# A helical minibinder against a CGNR zinc finger protein

The starting design is a 69-residue minibinder whose two helices lie across a largely helical surface of the target, a CGNR zinc finger domain-containing protein from Actinomycetota.

Target: MDFSHYSDQPVQIAVDLVNTLDAISSEEKLTSPEDVSDFIHGHDGDWCKPGWKADESDLEEVKLLRSRLRQVFDSADEKEAAEVINSILSDAVAVPRLSLHGEGPHLHFETEEDSPAKWLGAVTAMGLTVALIEGGYERFGRCNSSTCADVFVDTSRNRSRRHCSDTCTTRENVAAHRARQRKEV

Starting binder: RRRRRRRLKREFRDFYKQFQRFMREFQRLRREGGSDEDVERLRREFIAFLRRFLKFLDEYFEEKDREKQ

Here is the predicted structure of the unmutated complex.
Amino acid sequence: MDFSHYSDQPVQIAVDLVNTLDAISSEEKLTSPEDVSDFIHGHDGDWCKPGWKADESDLEEVKLLRSRLRQVFDSADEKEAAEVINSILSDAVAVPRLSLHGEGPHLHFETEEDSPAKWLGAVTAMGLTVALIEGGYERFGRCNSSTCADVFVDTSRNRSRRHCSDTCTTRENVAAHRARQRKEV
Amino acid sequence: RRRRRRRLKREFRDFYKQFQRFMREFQRLRREGGSDEDVERLRREFIAFLRRFLKFLDEYFEEKDREKQ
Repeated sequence: MDFSHYSDQPVQIAVDLVNTLDAISSEEKLTSPEDVSDFIHGHDGDWCKPGWKADESDLEEVKLLRSRLRQVFDSADEKEAAEVINSILSDAVAVPRLSLHGEGPHLHFETEEDSPAKWLGAVTAMGLTVALIEGGYERFGRCNSSTCADVFVDTSRNRSRRHCSDTCTTRENVAAHRARQRKEV
Repeated sequence: RRRRRRRLKREFRDFYKQFQRFMREFQRLRREGGSDEDVERLRREFIAFLRRFLKFLDEYFEEKDREKQ
């Protein structure tokens, strides 16, 4: 398979998820459980339960995943990035165990393992792993504008293609002057 | 310069092919519908795959660090 047929969907899901929060302006695009459902459905990401709808717990979990995925891009080097990715994968495959919620251990059962955040975590972390191993950490980038903190992974052969249109739209709302500098991100 | 990463990248490629197959099968079940048993079986196989992949990643990055010595 050549790379033009190589699905970037897991990588794109990760990038799109991170960029739902503008880290500079604090503009939040995931404001309700319905926004999470729309995000996942728009990326064909309802792997564990077709037609399910997110709830408030799902919203909180997905927001936590988003911040952990951002840590991959904010890592000092490849080793740190890989450790963050491994932690996300570990959480996605964790079986229920004794859980200490304040007082004593109690058991959780499997029905909570199909949360949107766990499946998103597995898919996005796999995508970033693929990008890390195939392209190296130098392809993981943050926008070079003082008014935009959107992330991207450069999967292009010659590094001329960078990001989705949503990423560009967010940058236009925050940093319209970026166009005169033009970064092949 | 010779990198042992090429050998590990070949093993990674096999994991990636398996991952692509899982993603396509999930998409197929979404479009065509599947029984709850089919979905649960695919989920269990995917989790087992992810566990094997985590072990590979540990080996991959440990070996990569050692090759820099």

Binder residues F19, F46, F49 and F53 cover a nonpolar patch around the target's A122 and M126. At one end, binder F26 and R30 meet the target's D44–W47 loop; at the other, binder F61 and K64 reach target E78. All structures and outcomes are computed predictions, untested by experiment.

## Trial 1: Y16F + F46L

Binder Y16 rests on target V130, and F46 on A122. The predicted effect is strongly negative, and the complex cannot be placed reliably. Losing either the hydroxyl or the larger ring could be responsible.

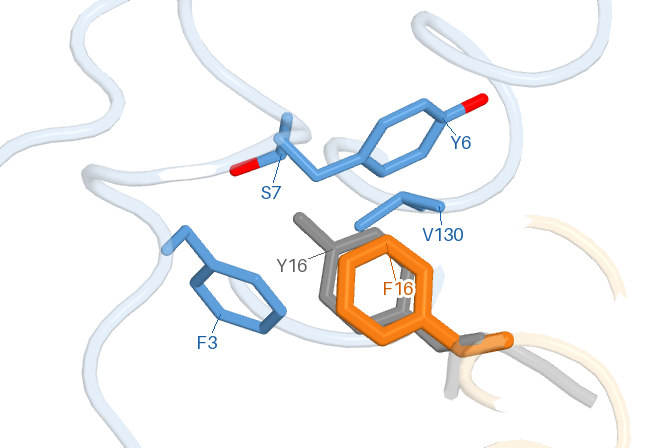
Y16F near target Y6, S7 and V130, with the old side chain gray, the new one orange and target residues blue. These views use one predicted model apiece and draw its polar contacts as dashes; a bond that most other predictions lack is treated as absent in the text.

## Trial 2: K9F + F26N + R30I

Binder K9 hydrogen-bonds to the target's I133 backbone, F26 contacts W47 and W119, and R30 forms salt bridges with D44 and D46. This set is predicted to diminish binding. F9 still meets I133 and N26 both tryptophans, while I30 touches G45 and D46. The lost polar bonds may contribute.

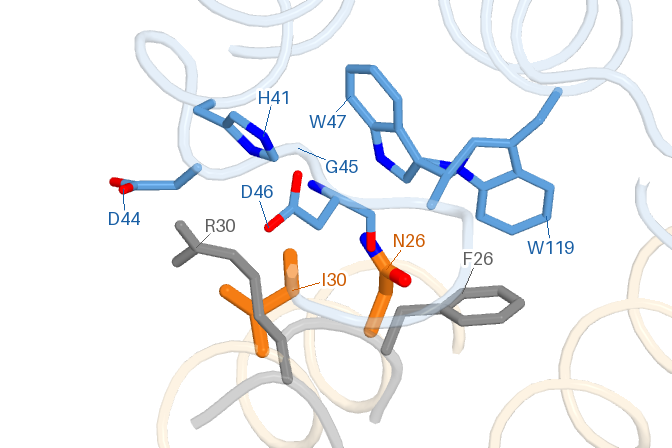
R30I and F26N with target D44, D46, W47 and W119.

## Trial 3: F19A + F26Y

Binder F19 covers target P10 and M126; F26 meets W47 and W119. The calculation heavily disfavors the pair and yields no dependable arrangement. Alanine may leave a cavity, or tyrosine may crowd the tryptophans.

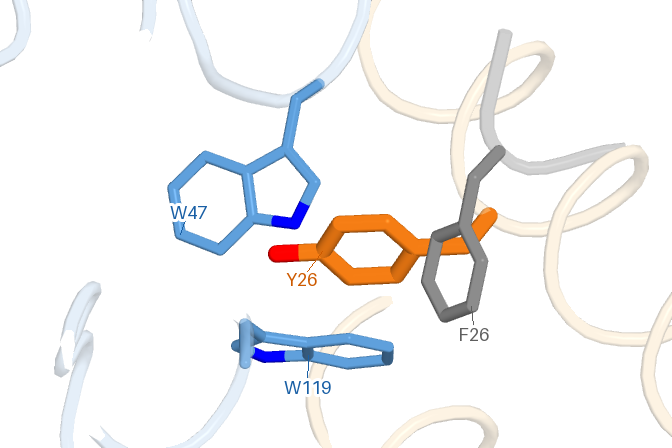
F26Y beside target W47 and W119.

## Trial 4: F19L + F53W + L57A

Binder F19 touches target P10 and M126, F53 spans L89, M126 and T129, and L57 adjoins T129. The variant is predicted to bind worse, and its placement is uncertain. Resizing these central side chains together plausibly spoils their fit.

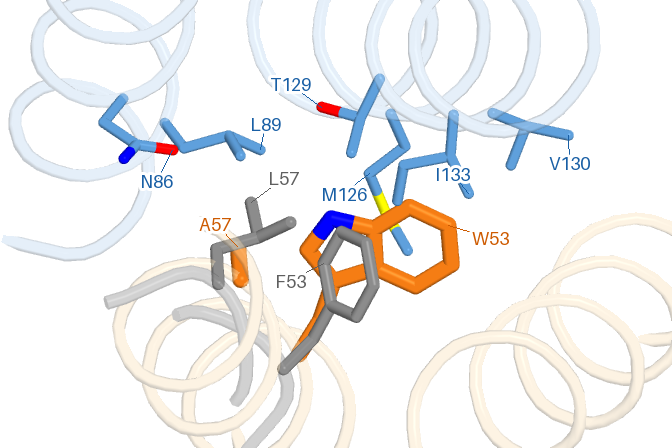
F53W and L57A near target L89, M126 and T129.

## Trial 5: F26V + K68R

Binder F26 lies against target W47 and W119, while K68 has no stable partner. The pair is predicted to boost binding and becomes the current lead. V26 keeps both tryptophan contacts, R68 grazes E78, and binder R30 releases D44. A compact hydrophobe seems sufficient at 26, though either substitution could supply the gain.

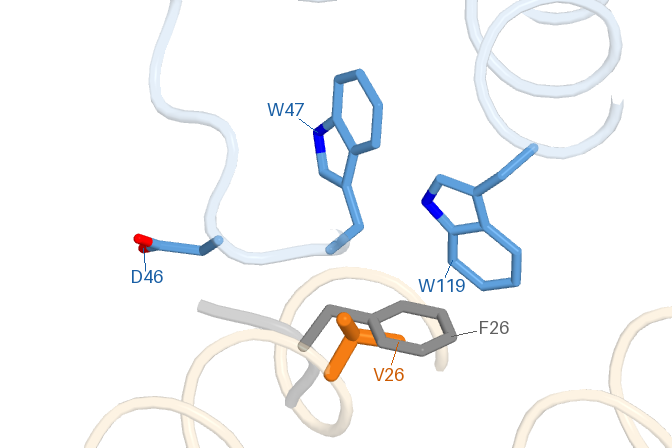
F26V with target D46, W47 and W119.

## Trial 6: R43Q + F46L

Binder R43 and F46 both lean on target W119, and F46 also on A122. The change is predicted to be very harmful, leaving no credible docking geometry. F46L also appears in trial 1, which casts suspicion on it without isolating it.

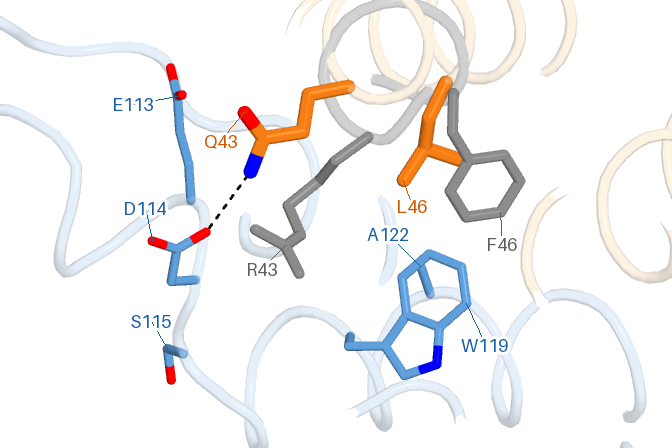
R43Q and F46L near target D114, W119 and A122.

## Trial 7: Y16K

In the current lead, binder Y16 contacts target Y6 and V130 and hydrogen-bonds to the S7 backbone. Lysine is predicted to bind far better and is carried forward. K16 keeps V130 and forms a salt bridge with E134; the binder shifts, and its R30 gains a hydrogen bond to target H41. Lysine probably suits this border because its hydrocarbon stem covers valine while its charged tip reaches glutamate.

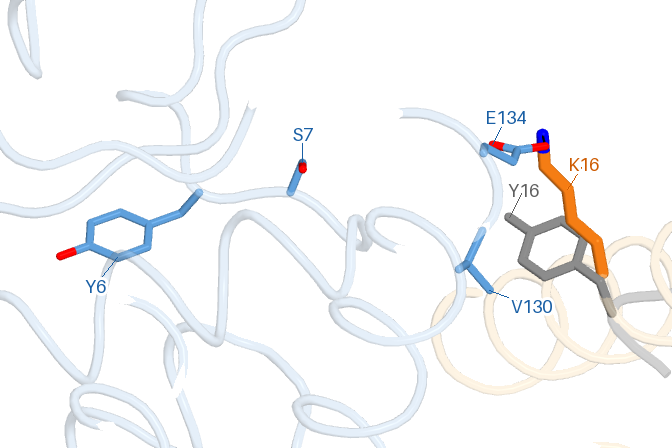
Y16K with target Y6, S7, V130 and E134.

## Trial 8: F12M + M23R + F46W

Binder F12 touches target V130, I133 and E134; M23 touches P10 and V123; F46 touches W119, A122 and V123. The predicted effect is sharply negative. The binder moves, M12 loses E134, and R23 turns toward S7 and D44. Neither R23 nor W46 reaches V123, so the new polar bonds may come at the expense of nonpolar burial.

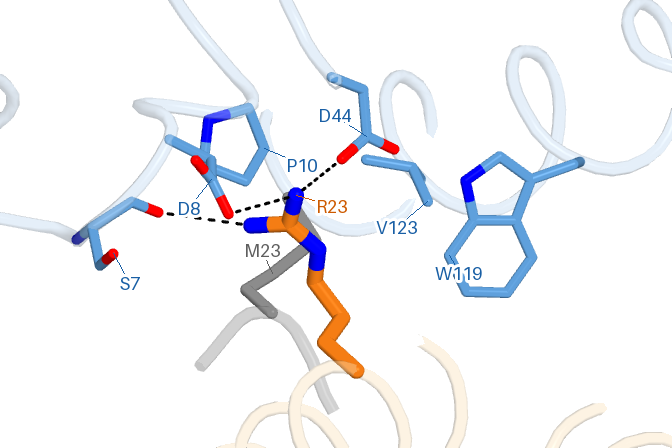
M23R among target S7, P10, D44 and V123.

## Trial 9: F53K + R68K

Binder F53 sits on target L89, M126 and T129, and R68 now pairs with E78. These substitutions are predicted to diminish binding greatly. K68 preserves the salt bridge, but K53 finds no lasting contact. The likelier cause is the charge replacing a ring over a mostly nonpolar surface.

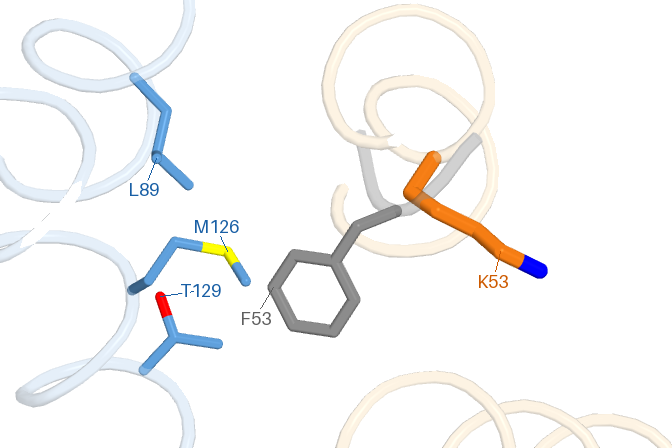
F53K near target L89, M126 and T129.

## Trial 10: R30G

Binder R30 hydrogen-bonds to target H41, contacts D44 and W47, and forms a salt bridge with D46. Glycine is strongly disfavored by the calculation. G30 only brushes D46, and binder F22 and L42 lose W47. Arginine apparently secures this acidic loop, and glycine may also loosen the helix.

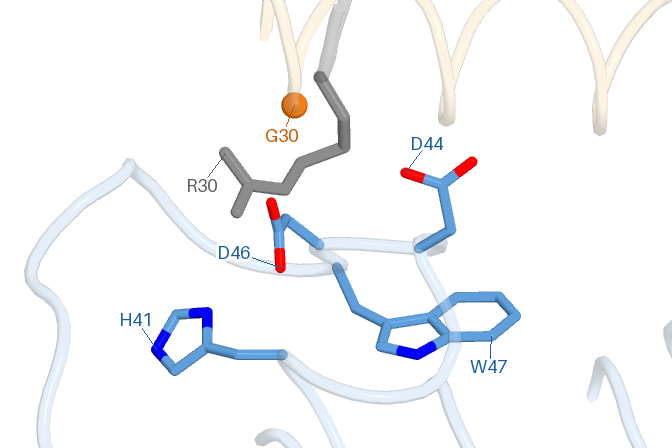
R30G with target H41, D44, D46 and W47.

## Trial 11: Q20E

Binder Q20 makes no persistent target contact. The substitution is predicted to be harmless but no real help, so the current lead stays. E20 skims target Y6 and S7, consistent with a peripheral position.

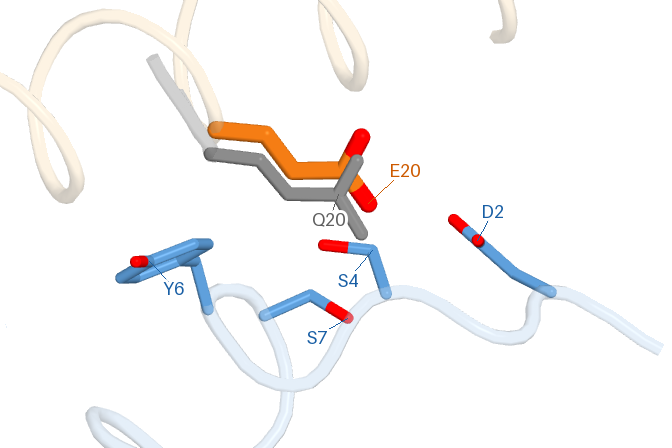
Q20E near target Y6 and S7.

## Trial 12: F46R

Binder F46 nestles against target W119, A122 and V123. With arginine, the design is predicted to bind much worse. R46 retains W119 and gains a salt bridge to D114, but abandons A122 and V123 as the binder shifts. The ion pair seems a poor exchange for hydrophobic cover.

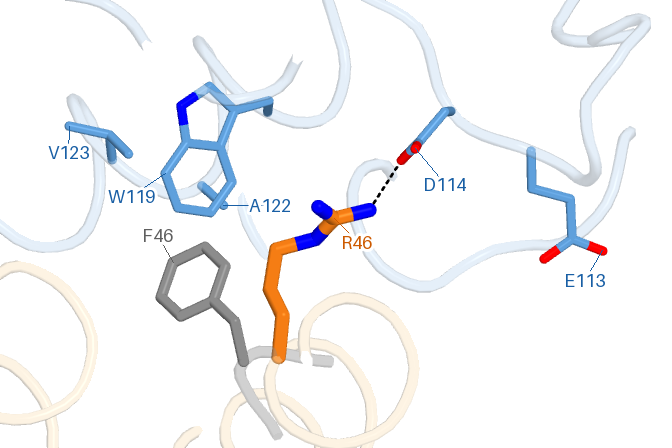
F46R with target D114, W119, A122 and V123.

## Trial 13: Y60P

Binder Y60 lies against target I133. Proline is predicted to be severely harmful. P60 holds no target contact, and binder K64 loses its salt bridge to E78. Proline lacks the backbone hydrogen a helix needs, so it probably distorts this stretch as well as removing the ring.

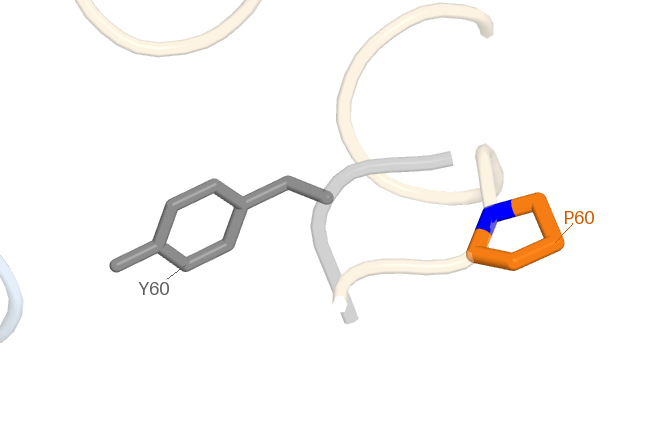
Y60P, with the old binder laid onto the new pose and no target residue close enough to draw.

## Trial 14: Q27N + R30N

Binder Q27 hydrogen-bonds to target D8, while R30 engages H41, D44, D46 and W47. The calculation disfavors this pair by a wide margin. N27 bonds to Q9 instead, and N30 reaches only D44. As in trial 10, losing arginine's length and charge is a plausible cause.

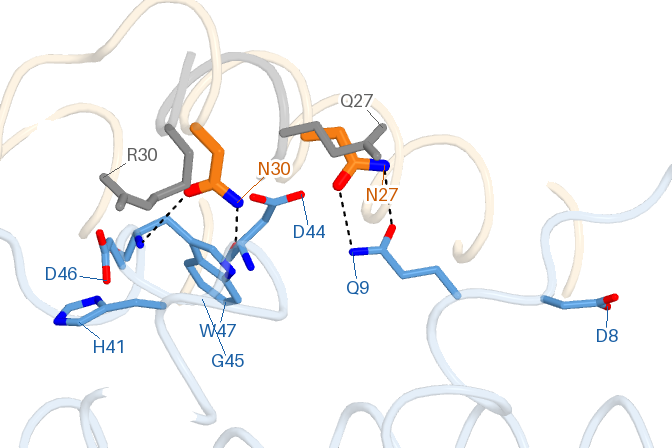
R30N and Q27N with target D8, Q9, D44 and D46.

## Trial 15: V39F + E40N + F61W

Binder V39 touches target W47 and C48, E40 has no regular partner, and F61 rests on A82. The predicted effect is positive, making this the current lead. F39 meets K49 and P50, N40 lightly contacts K49 and D114, and W61 spreads across E78, A82, L132 and I133. Larger rings at both ends may bury more surface, but individual contributions are unresolved.

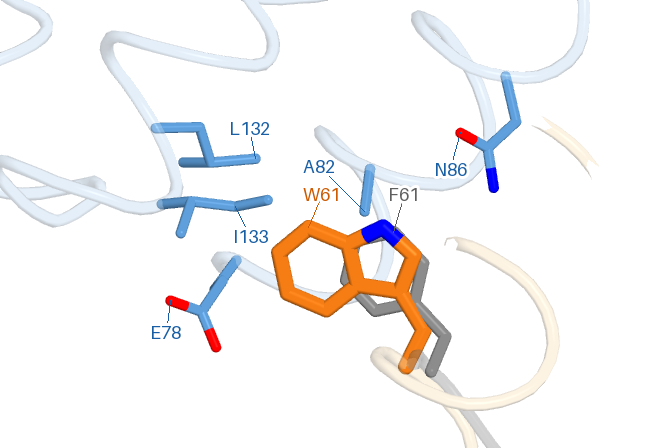
F61W with target E78, A82, L132 and I133.

## Trial 16: Q27R + L50M

Binder Q27 now hydrogen-bonds to target Y6 and D46, and L50 contacts V93, A122 and M126. Predicted binding is essentially unchanged, and neither substitution is kept. R27 touches only D46, while M50 preserves leucine's partners, suggesting that a similarly sized hydrophobe fits.

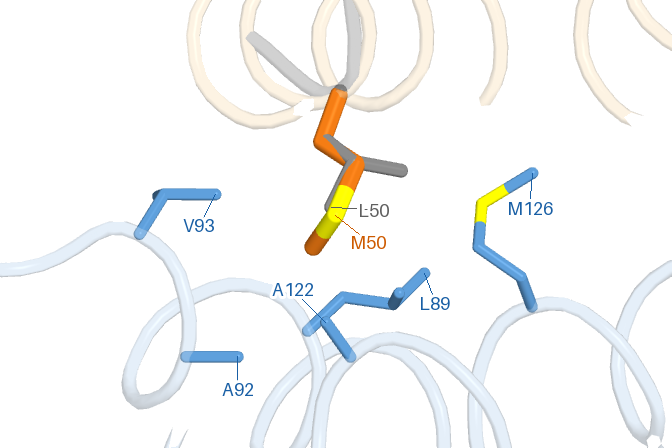
L50M with target V93, A122 and M126.

## Trial 17: K16H + F19Q + L57F

Binder K16 contacts target V130 and pairs with E134, F19 covers P10 and M126, and L57 meets T129. The combination is predicted to diminish binding. H16 exchanges the salt bridge for a hydrogen bond, and Q19 loses P10. These losses may outweigh F57's added contacts with L89 and I133.

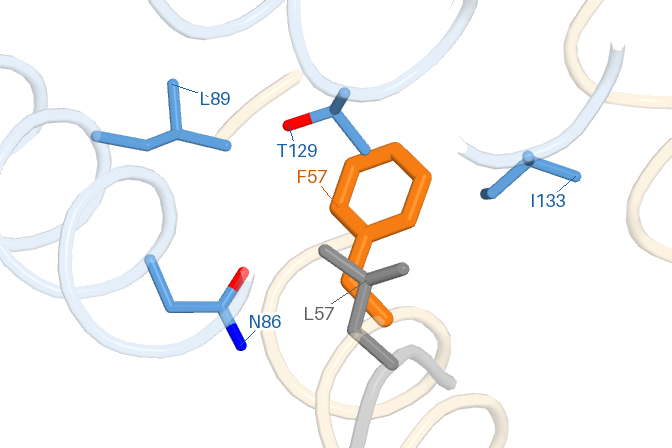
L57F with target L89, T129 and I133.

## Trial 18: R30M + L50V + F53M

Binder R30 now hydrogen-bonds to the backbone of target G45 and C48, L50 contacts V93, A122 and M126, and F53 contacts M126 and T129. This variant is predicted to bind worse. M30 touches D46 and W47 without those bonds, V50 trades A122 for L89, and M53 loses T129. Any of these could contribute.

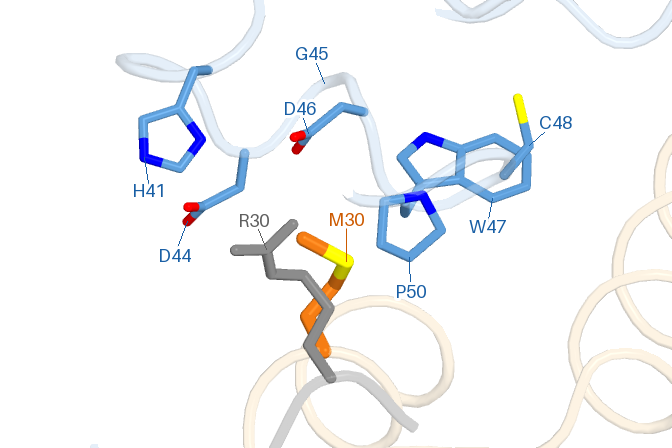
R30M near target G45, D46, W47 and C48.

## What this target wants

The best design comes from trial 15 and carries Y16K + F26V + V39F + E40N + F61W + K68R. It has a confidently modelled interface and is predicted to bind far better than the start.

Final binder: RRRRRRRLKREFRDFKKQFQRFMREVQRLRREGGSDEDFNRLRREFIAFLRRFLKFLDEYWEEKDRERQ

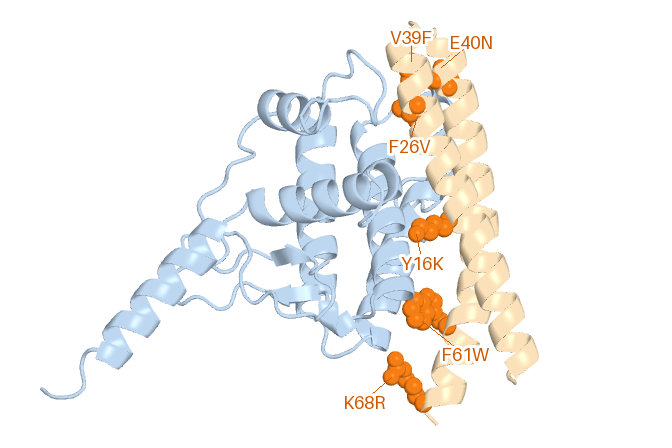
The final complex, with the target pale blue, the binder pale orange and side chains that differ from the start as orange spheres.

The predictions favor a hydrophobic center over target W119, A122 and M126, supplied by binder F19, F46, F49, L50 and F53. The case for F46 is the most direct, since it was also changed alone.

Around that center they favor long, basic binder side chains: K16 beside target V130 and E134, and R30 at the D46 loop, each supported by a single substitution. Binder K64 and R68 also pair with target E78. A compact V26 and aromatic F39 and W61 suit the flanks, though each arrived with other changes.

The predictions argue against putting charges into the nonpolar center, shortening binder R30, or placing proline at 60, where tyrosine covers target I133.